Mutating a nanobody against a beta-lactamase domain protein

The starting design was a 126-residue nanobody that sat against strands and neighboring loops of a beta-lactamase domain protein from Acidobacteriota. All structures and effects on binding described here were computed, not measured.

Target sequence: MGTVDVYLTTHHGKKTSSSPQMVWALHPKVAIMNNGPTTGGSVEAWTTVHNSPGLLDLWQLHKALLNDKSHNSGESYIANLDEHCEGSWIKLTAAQDGSFTVENSRTGYSKSYKK

Starting nanobody: EVQLQASGGGLVQAGGSLRLSCAASGRISSNYYTAWFRQAPGKEREFVTAISWSGDTTSYTDSVKGRFTISRDNAKNTVYLEMNSLKPEDTAVYYCATMEYIPGIDPGDPDNYAYWGQGTQVTVSS

Predicted structure:
């Protein structure tokens, strides 16, 4: 089974889409949860991804509003915070050397990862 | 415990360059992040940039991307901030800080940083 640098969640991170066996075997460096404010990103799914071995960071398209504070990443990693989404995005840019950068359009916060 | 010494500030004209240094002493582990924050008069401290211990991850706020570069020299236990194309808006006291990082901690929140250096003043005249 191969490993990846970046994992994008399936089904918006709904609880049935991310088994620990599947996600953890990928050993992702970075995860991007493609969740909405109340759709996807359940506590179970969030926790499975967050606990991936070797994970450096978990970025979220939206704050998971149904989760408590301990089951959301810090706001630097979250593109949209409010119930009425303003359309902020998470952008991944990969370079030929295998490095990549993730950017949060709401704040302009960006983080670069070497291979 | 960790002690940090920030230096290299000064007065420079717009368009100019400065290099800040943050020298660390004490025990620092591989999971530490070192960041620069800045504070203009009457404003809250704001995140500028950060680097992991290994140097393998770096982050920047939008207003400094392309102009500021963070780097580290582990042999000297020192983090550098190269500041180019300086603008009057960059005028602030610059602080370096460190924290133990784990996934999910907000690197942009100054309350997460356990150790802080003294500030160094950067003044950019027009």
């Amino acid at each position: 089974m191969g490993t990846v640098d970046v994992y994008l969640t399936t089904h918006h991170g709904k609880k049935t889409s991310s088994s620990p066996q599947m996600v953890w075997a990928l050993h992702p460096k970075v995860a991007i949860m493609n969740n909405g404010p109340t759709t996807g990103g359940s506590v179970e799914a969030w926790t499975t991804v967050h606990n991936s071995p070797g994970l450096l960071d978990l970025w979220q398209l939206h704050k998971a509003l149904l989760n408590d504070k301990s089951h959301n990443s810090g706001e630097s990693y979250i593109a949209n915070l409010d119930e009425h989404c303003e359309g902020s995005w998470i952008k991944l840019t990969a370079a030929q050397d295998g490095s990549f950068t993730v950017e949060n359009s709401r704040t302009g916060y960006s983080k670069s990862y070497k291979k | 415990e960790v002690q940090l010494q920030a230096s290299g500030g000064g007065l420079v004209q717009a368009g100019g360059s400065l290099r800040l240094s943050c020298a660390a002493s004490g025990r620092i582990s591989s999971n530490y992040y070192t960041a620069w924050f800045r504070q203009a008069p009457g404003k809250e401290r704001e995140f500028v940039t950060a680097i992991s211990w290994s140097g393998d991850t770096t982050s920047y706020t939008d207003s400094v991307k392309g102009r500021f570069t963070i780097s580290r020299d582990n042999a000297k236990n020192t983090v550098y901030l190269e500041m180019n194309s300086l603008k009057p808006e960059d005028t602030a006291v610059y602080y370096c800080a460190t924290m133990e990082y784990i996934p999910g901690i907000d690197p942009g929140d100054p309350d997460n940083y356990a150790y802080w250096g003294q500030g160094t003043q950067v003044t950019v005249s027009s």

Numbering is sequential along each chain and follows no antibody scheme. The binder's CDR2 and adjoining framework paired backbone to backbone with the target stretch from Gly108 to Lys114. Nearby, binder Tyr33 met target Lys111, and binder Lys65 formed a salt bridge with target Glu103. CDR3 reached target His50, Leu56, Asp57 and Gly74 through Tyr77. This design was the first parent, and a parent was replaced only when a variant surpassed it.

With Tyr101→Phe in place, the binder was predicted to fall far short of the parent. Binder Tyr101 had hydrogen-bonded to target Asp57 and Tyr77, and the variant could not be placed reliably. Keeping the ring without its hydroxyl probably left those polar groups unsatisfied.

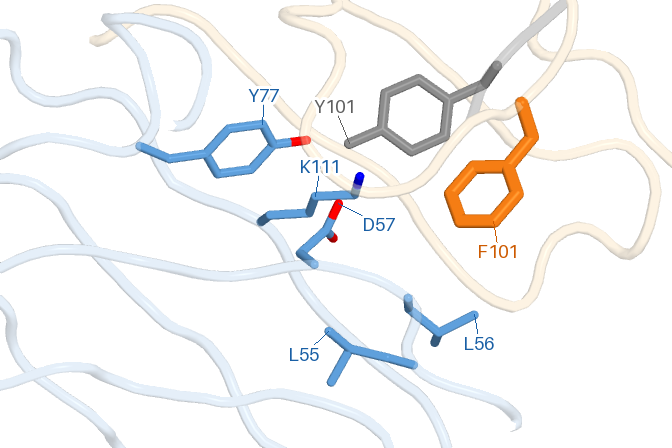
Tyr101→Phe near target Asp57 and Tyr77, with the old side chain gray, the new one orange and target residues blue. Only one of the repeated predictions is pictured each time, with dashes for its possible hydrogen bonds; the text follows the consensus of the predictions, so the two can differ.

In the Asp56→Leu variant, modelled recognition of the target was about equal to the parent's. Either residue packed against target Lys114 and shared a backbone hydrogen bond with it, a bond that needs no particular side chain.

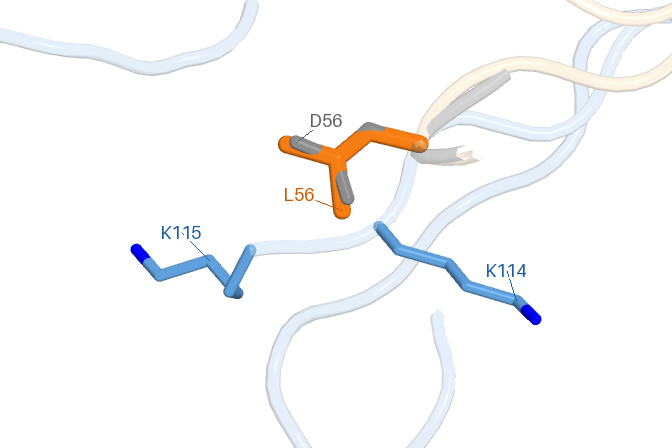
Asp56→Leu beside target Lys114 and Lys115.

As a result of Gly55→Arg + Ile105→Phe + Pro107→Val, much predicted affinity was lost, and no convincing complex emerged. Binder Gly55 and Ile105 had only grazed the target, whereas Pro107 had rested against target Tyr77 and Tyr109. Disturbing that packing was a plausible cause, but the mutations were not separated.

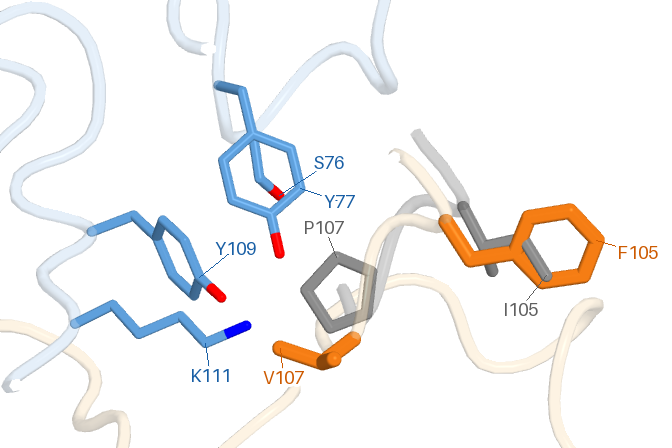
Pro107→Val and Ile105→Phe near target Tyr77 and Tyr109.

The Tyr33→Ser + Thr57→Leu + Ser59→Ile change seemed to hurt computed binding badly, leaving the binder's position uncertain. Binder Tyr33 and Ser59 had hydrogen-bonded to target Lys111 and Tyr109, respectively, while Thr57 lay against target Tyr113. Lost polar contacts or added bulk along the strand could have been responsible.

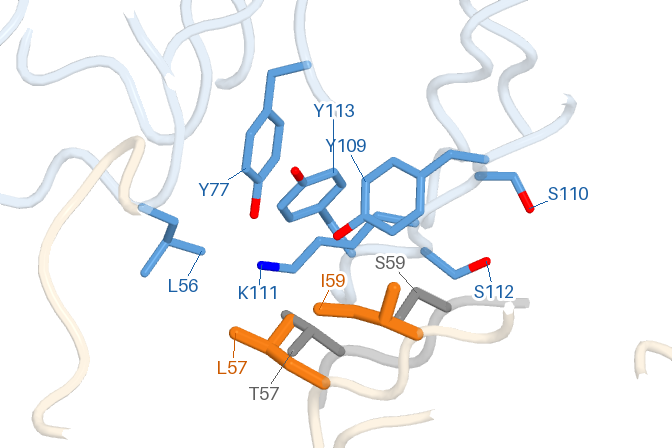
Thr57→Leu and Ser59→Ile along target Tyr109 through Tyr113.

For Asp106→Ser, the predicted effect was strongly unfavorable. The aspartate had touched target Gly74 and hydrogen-bonded to Ser76 and the Glu75 backbone; serine gave no dependable arrangement. Target Glu75 begins a short helix, where exposed backbone NH groups would probably suit a carboxylate better than a short, neutral side chain.

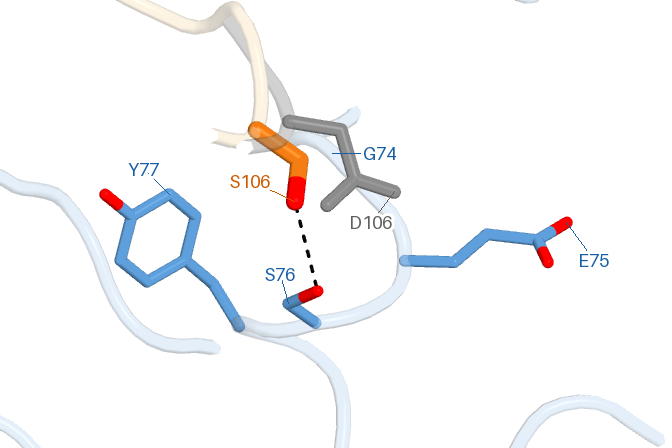
Asp106→Ser beside target Gly74, Glu75 and Ser76.

Carrying Gly55→Ile, the binder formed a weaker modelled interaction than the parent. Glycine had just brushed target Lys114, while isoleucine packed against target Leu56. The new contact did not explain the loss; perhaps the CDR2 turn needed glycine's backbone freedom.

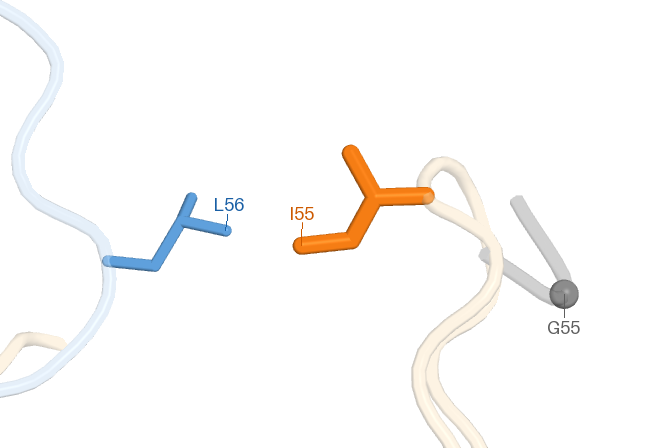
Gly55→Ile near target Leu56, with the parent laid onto the new pose.

With Asp56→Met + Thr57→Val + Asp106→Glu in place, the binder appeared to match the parent in predicted binding. Met56 kept the contacts with target Lys114, Val57 added packing against target Lys111, and Glu106 added a hydrogen bond to the target's Ser76 backbone. Elsewhere, binder Tyr101 changed some partners and Tyr33 lost its bond to target Lys111, so gains and losses may have cancelled.

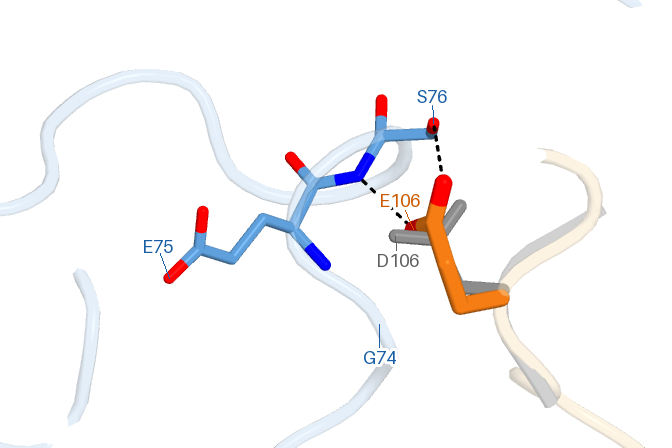
Asp106→Glu beside target Gly74, Glu75 and Ser76.

In the Asp56→Met variant, computed recognition improved, and this design became the parent. The contacts with target Lys114 persisted, and binder Thr57 gained packing against target Lys111. Flexible methionine may have settled more easily than leucine had, though the contacts at position 56 did not distinguish them.

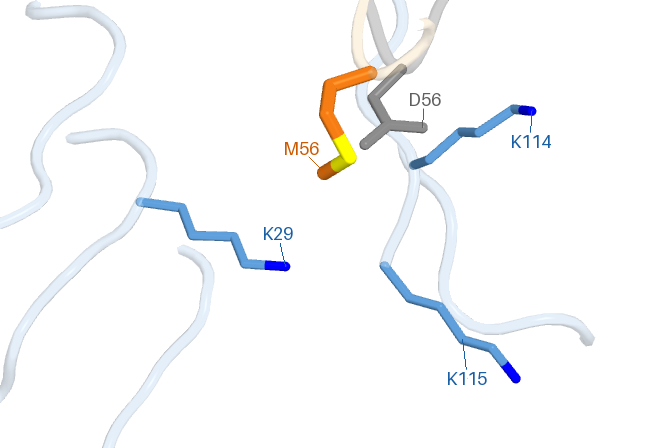
Asp56→Met near target Lys29, Lys114 and Lys115.

As a result of Gly55→Ala + Ser59→Glu + Tyr101→Arg, expected affinity dropped sharply, with no trustworthy placement. Binder Ser59 had fitted against target Tyr109 and Lys111, and Tyr101 had bonded to target Asp57 and Tyr77. Long, charged replacements may have fitted poorly, although losing glycine could also have mattered.

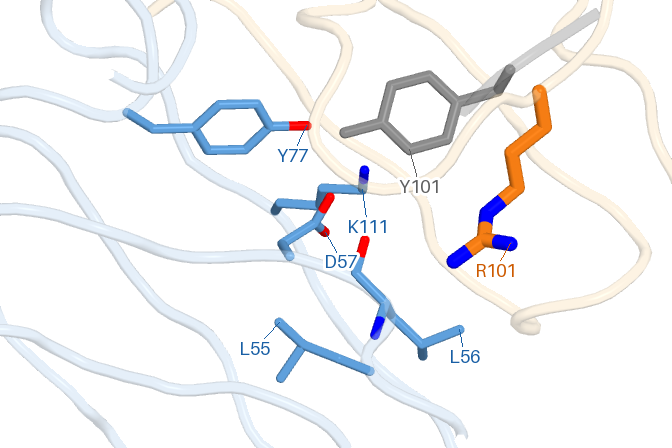
Tyr101→Arg near target Asp57 and Tyr77, with the variant laid onto the parent's pose.

The Ile105→Leu + Asp106→Tyr change was predicted to hurt greatly, and no clear binding mode remained. Since binder Ile105 had scarcely reached target Tyr77, the likelier cause was a bulky ring replacing the carboxylate that bonded to target Glu75 and Ser76.

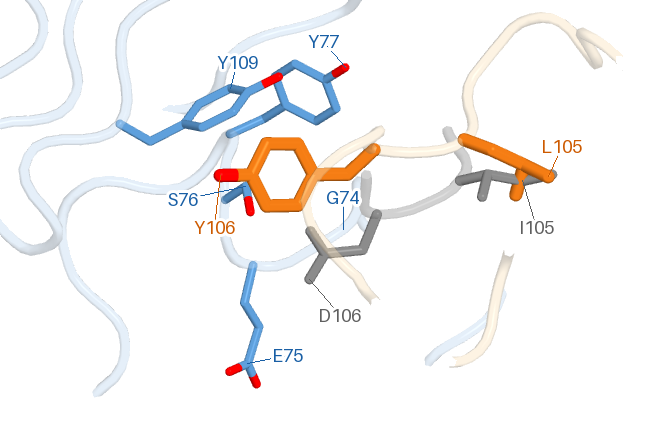
Asp106→Tyr and Ile105→Leu near target Gly74 through Tyr77, with the variant laid onto the parent's pose.

For Thr57→Tyr + Asp106→Asn, the computed effect was highly unfavorable, and the complex was poorly defined. Tyrosine may have crowded target Lys111 and Tyr113, where threonine had packed. Asparagine kept aspartate's shape but removed the charge facing the target helix, so either mutation could have done the damage.

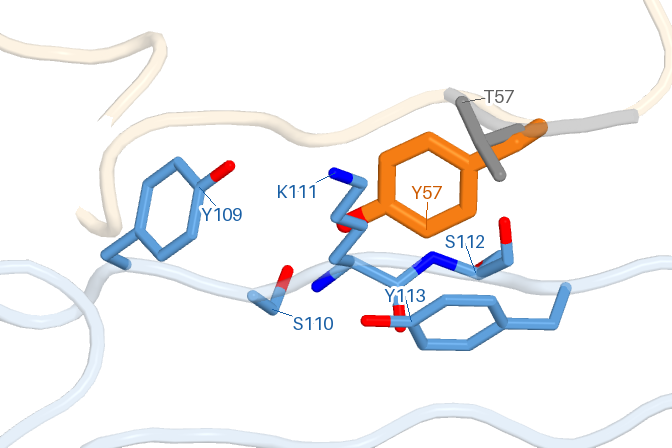
Thr57→Tyr near target Lys111 and Tyr113, with the variant laid onto the parent's pose.

Carrying Met56→Asp + Tyr101→His + Asp106→Glu, the binder formed a stronger predicted interaction and became the parent. The restored Asp56 still held target Lys114. His101 hydrogen-bonded to the target's Leu56 backbone, replacing tyrosine's bonds to Asp57 and Tyr77. Glu106 kept the charge and, being longer, also reached the target's Ser76 backbone. Binder Pro103 and Pro107 gained packing against target Leu55 and Ser76, respectively. The gain probably arose in CDR3, but neither mutation there was tested alone.

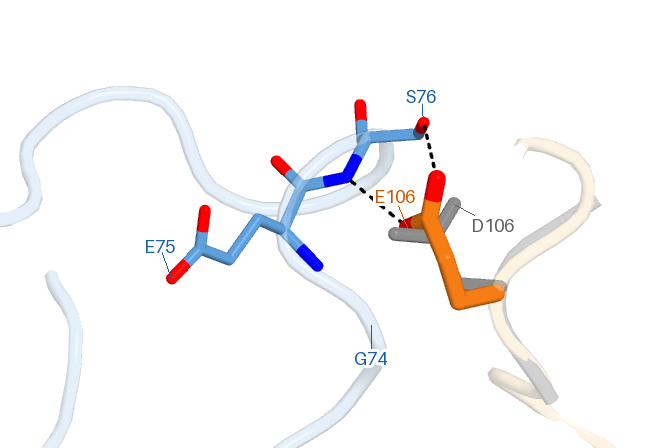
Asp106→Glu facing target Gly74, Glu75 and Ser76.

With Gly108→Ala in place, the binder was predicted to underperform the parent severely and could not be confidently positioned. Binder Gly108 had made no lasting target contact, so contacts offered no explanation. An added methyl group may have distorted CDR3.

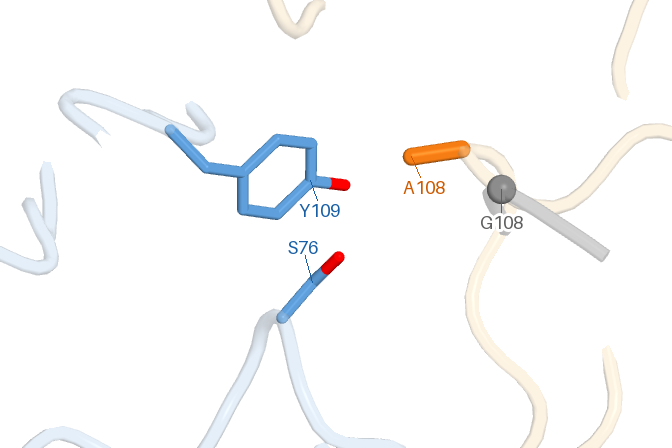
Binder Gly108→Ala near target Ser76 and Tyr109.

In the Ser59→Asp variant, modelled recognition was roughly unchanged. Aspartate kept the packing against target Tyr109 and Lys111 and added a hydrogen bond to Tyr109. Binder Tyr33, however, lost its hold on target Lys111, possibly offsetting that bond.

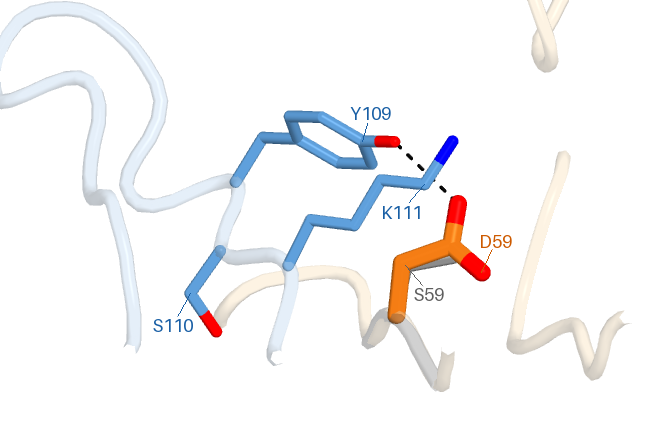
Ser59→Asp beside target Tyr109, Ser110 and Lys111.

As a result of Thr58→Asn, predicted affinity was lost. Threonine had paired its backbone with target Ser112, whereas asparagine engaged target Tyr109, leaving Ser112 to binder Thr57. Binder Asp56 lost its backbone pairing with target Lys114, and binder Phe47 left target Tyr109. The strands seemed to have slipped out of their earlier register.

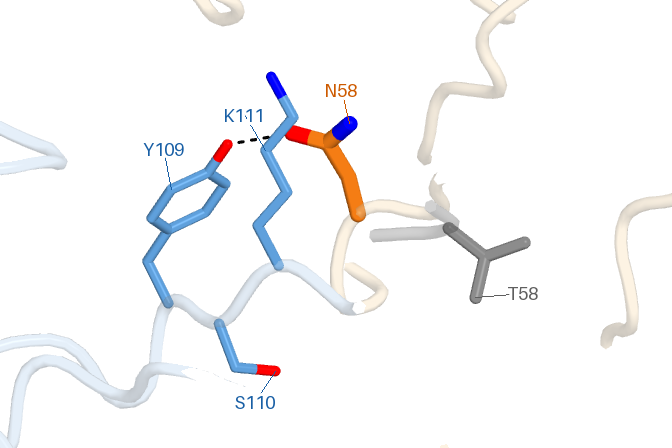
Thr58→Asn near target Tyr109 through Lys111, with the parent laid onto the new pose.

The Tyr33→Ile + Pro103→Val change seemed to help computed binding, and both mutations entered the parent. Ile33 gave up tyrosine's contacts with target Lys111. Val103 kept proline's backbone bond to target His50 and its packing against Leu55 and Leu56, while adding packing against His50 and Asp57. That broader fit was a plausible source of the gain, although this round did not isolate it.

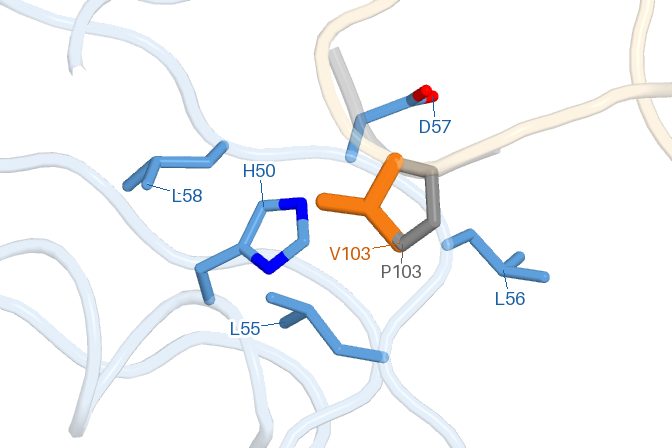
Pro103→Val among target His50, Leu55, Leu56 and Asp57.

For Thr57→Leu + Gly104→Asn + Ile105→Leu, the predicted effect was very unfavorable, with no credible bound arrangement. Binder Gly104 had shared a backbone bond with target Gly74, a close approach that a side chain might obstruct. Leu57 might also have crowded target Lys111 and Tyr113, while binder Ile105 had made only marginal contact.

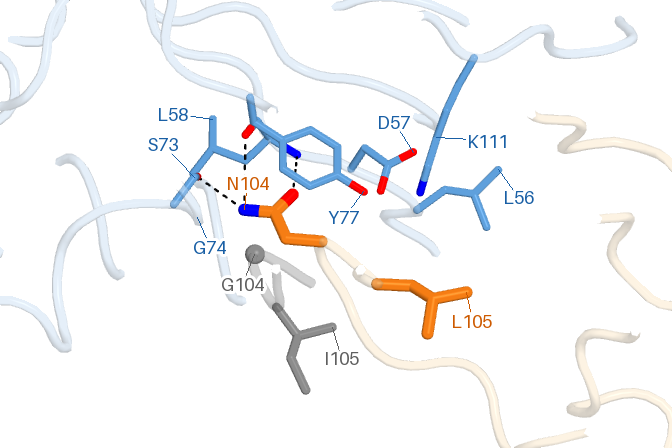
Gly104→Asn and Ile105→Leu near target Ser73, Gly74 and Tyr77.

Carrying Gly55→Ile + Thr58→His + Val103→Ile, the binder formed a weaker modelled interaction than the parent. His58 kept the backbone bond to target Ser112 and packed against it. Ile103 lost contact with target Leu56, which binder Ile55 now touched. Gly55→Ile had been unfavorable alone, making it a reasonable suspect.

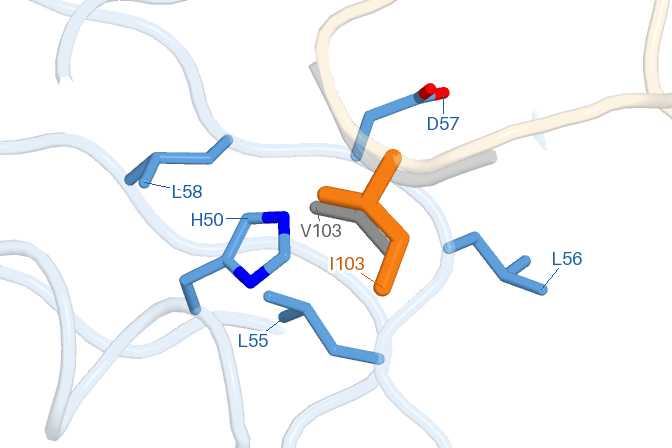
Val103→Ile among target His50, Leu55, Leu56 and Asp57.

The best design overall carried Tyr33→Ile + Tyr101→His + Pro103→Val + Asp106→Glu relative to the start. It had a confidently modelled interface and was predicted to bind far better than the starting nanobody.

Final sequence: EVQLQASGGGLVQAGGSLRLSCAASGRISSNYITAWFRQAPGKEREFVTAISWSGDTTSYTDSVKGRFTISRDNAKNTVYLEMNSLKPEDTAVYYCATMEHIVGIEPGDPDNYAYWGQGTQVTVSS

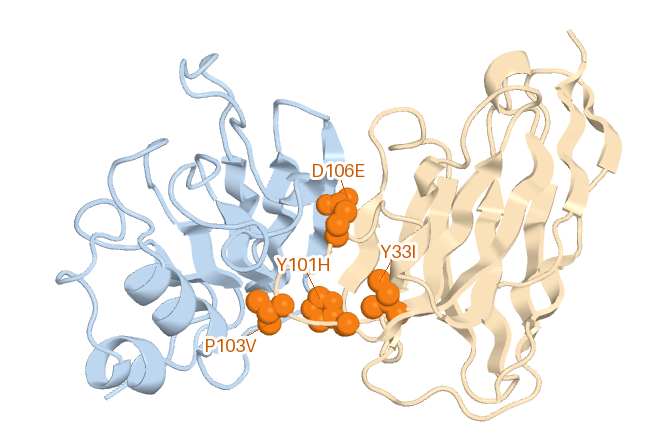
The final complex, with the target pale blue, the binder pale orange and side chains that differ from the start as orange spheres.

The predictions favored a binder whose Asp56, Thr58 and Tyr60 paired backbones with target Lys114, Ser112 and Ser110, supported by binder Phe47 against target Tyr109 and binder Lys65 against target Glu103. Binder position 56 accepted aspartate, leucine or methionine, while 57 and 59 fared best with compact side chains. In CDR3, the predictions favored a hydrogen-bonding ring at 101, valine at 103 against the target's His50 and leucine patch, and an acid at 106 facing the start of the target helix, with Gly104 and Pro107 retained. They argued against replacing binder Gly55 or Gly108, shifting the strand pairing, putting phenylalanine at 101 or removing the charge at 106. Bulk at 57 or 59 also looked risky, though it was tried only alongside other mutations.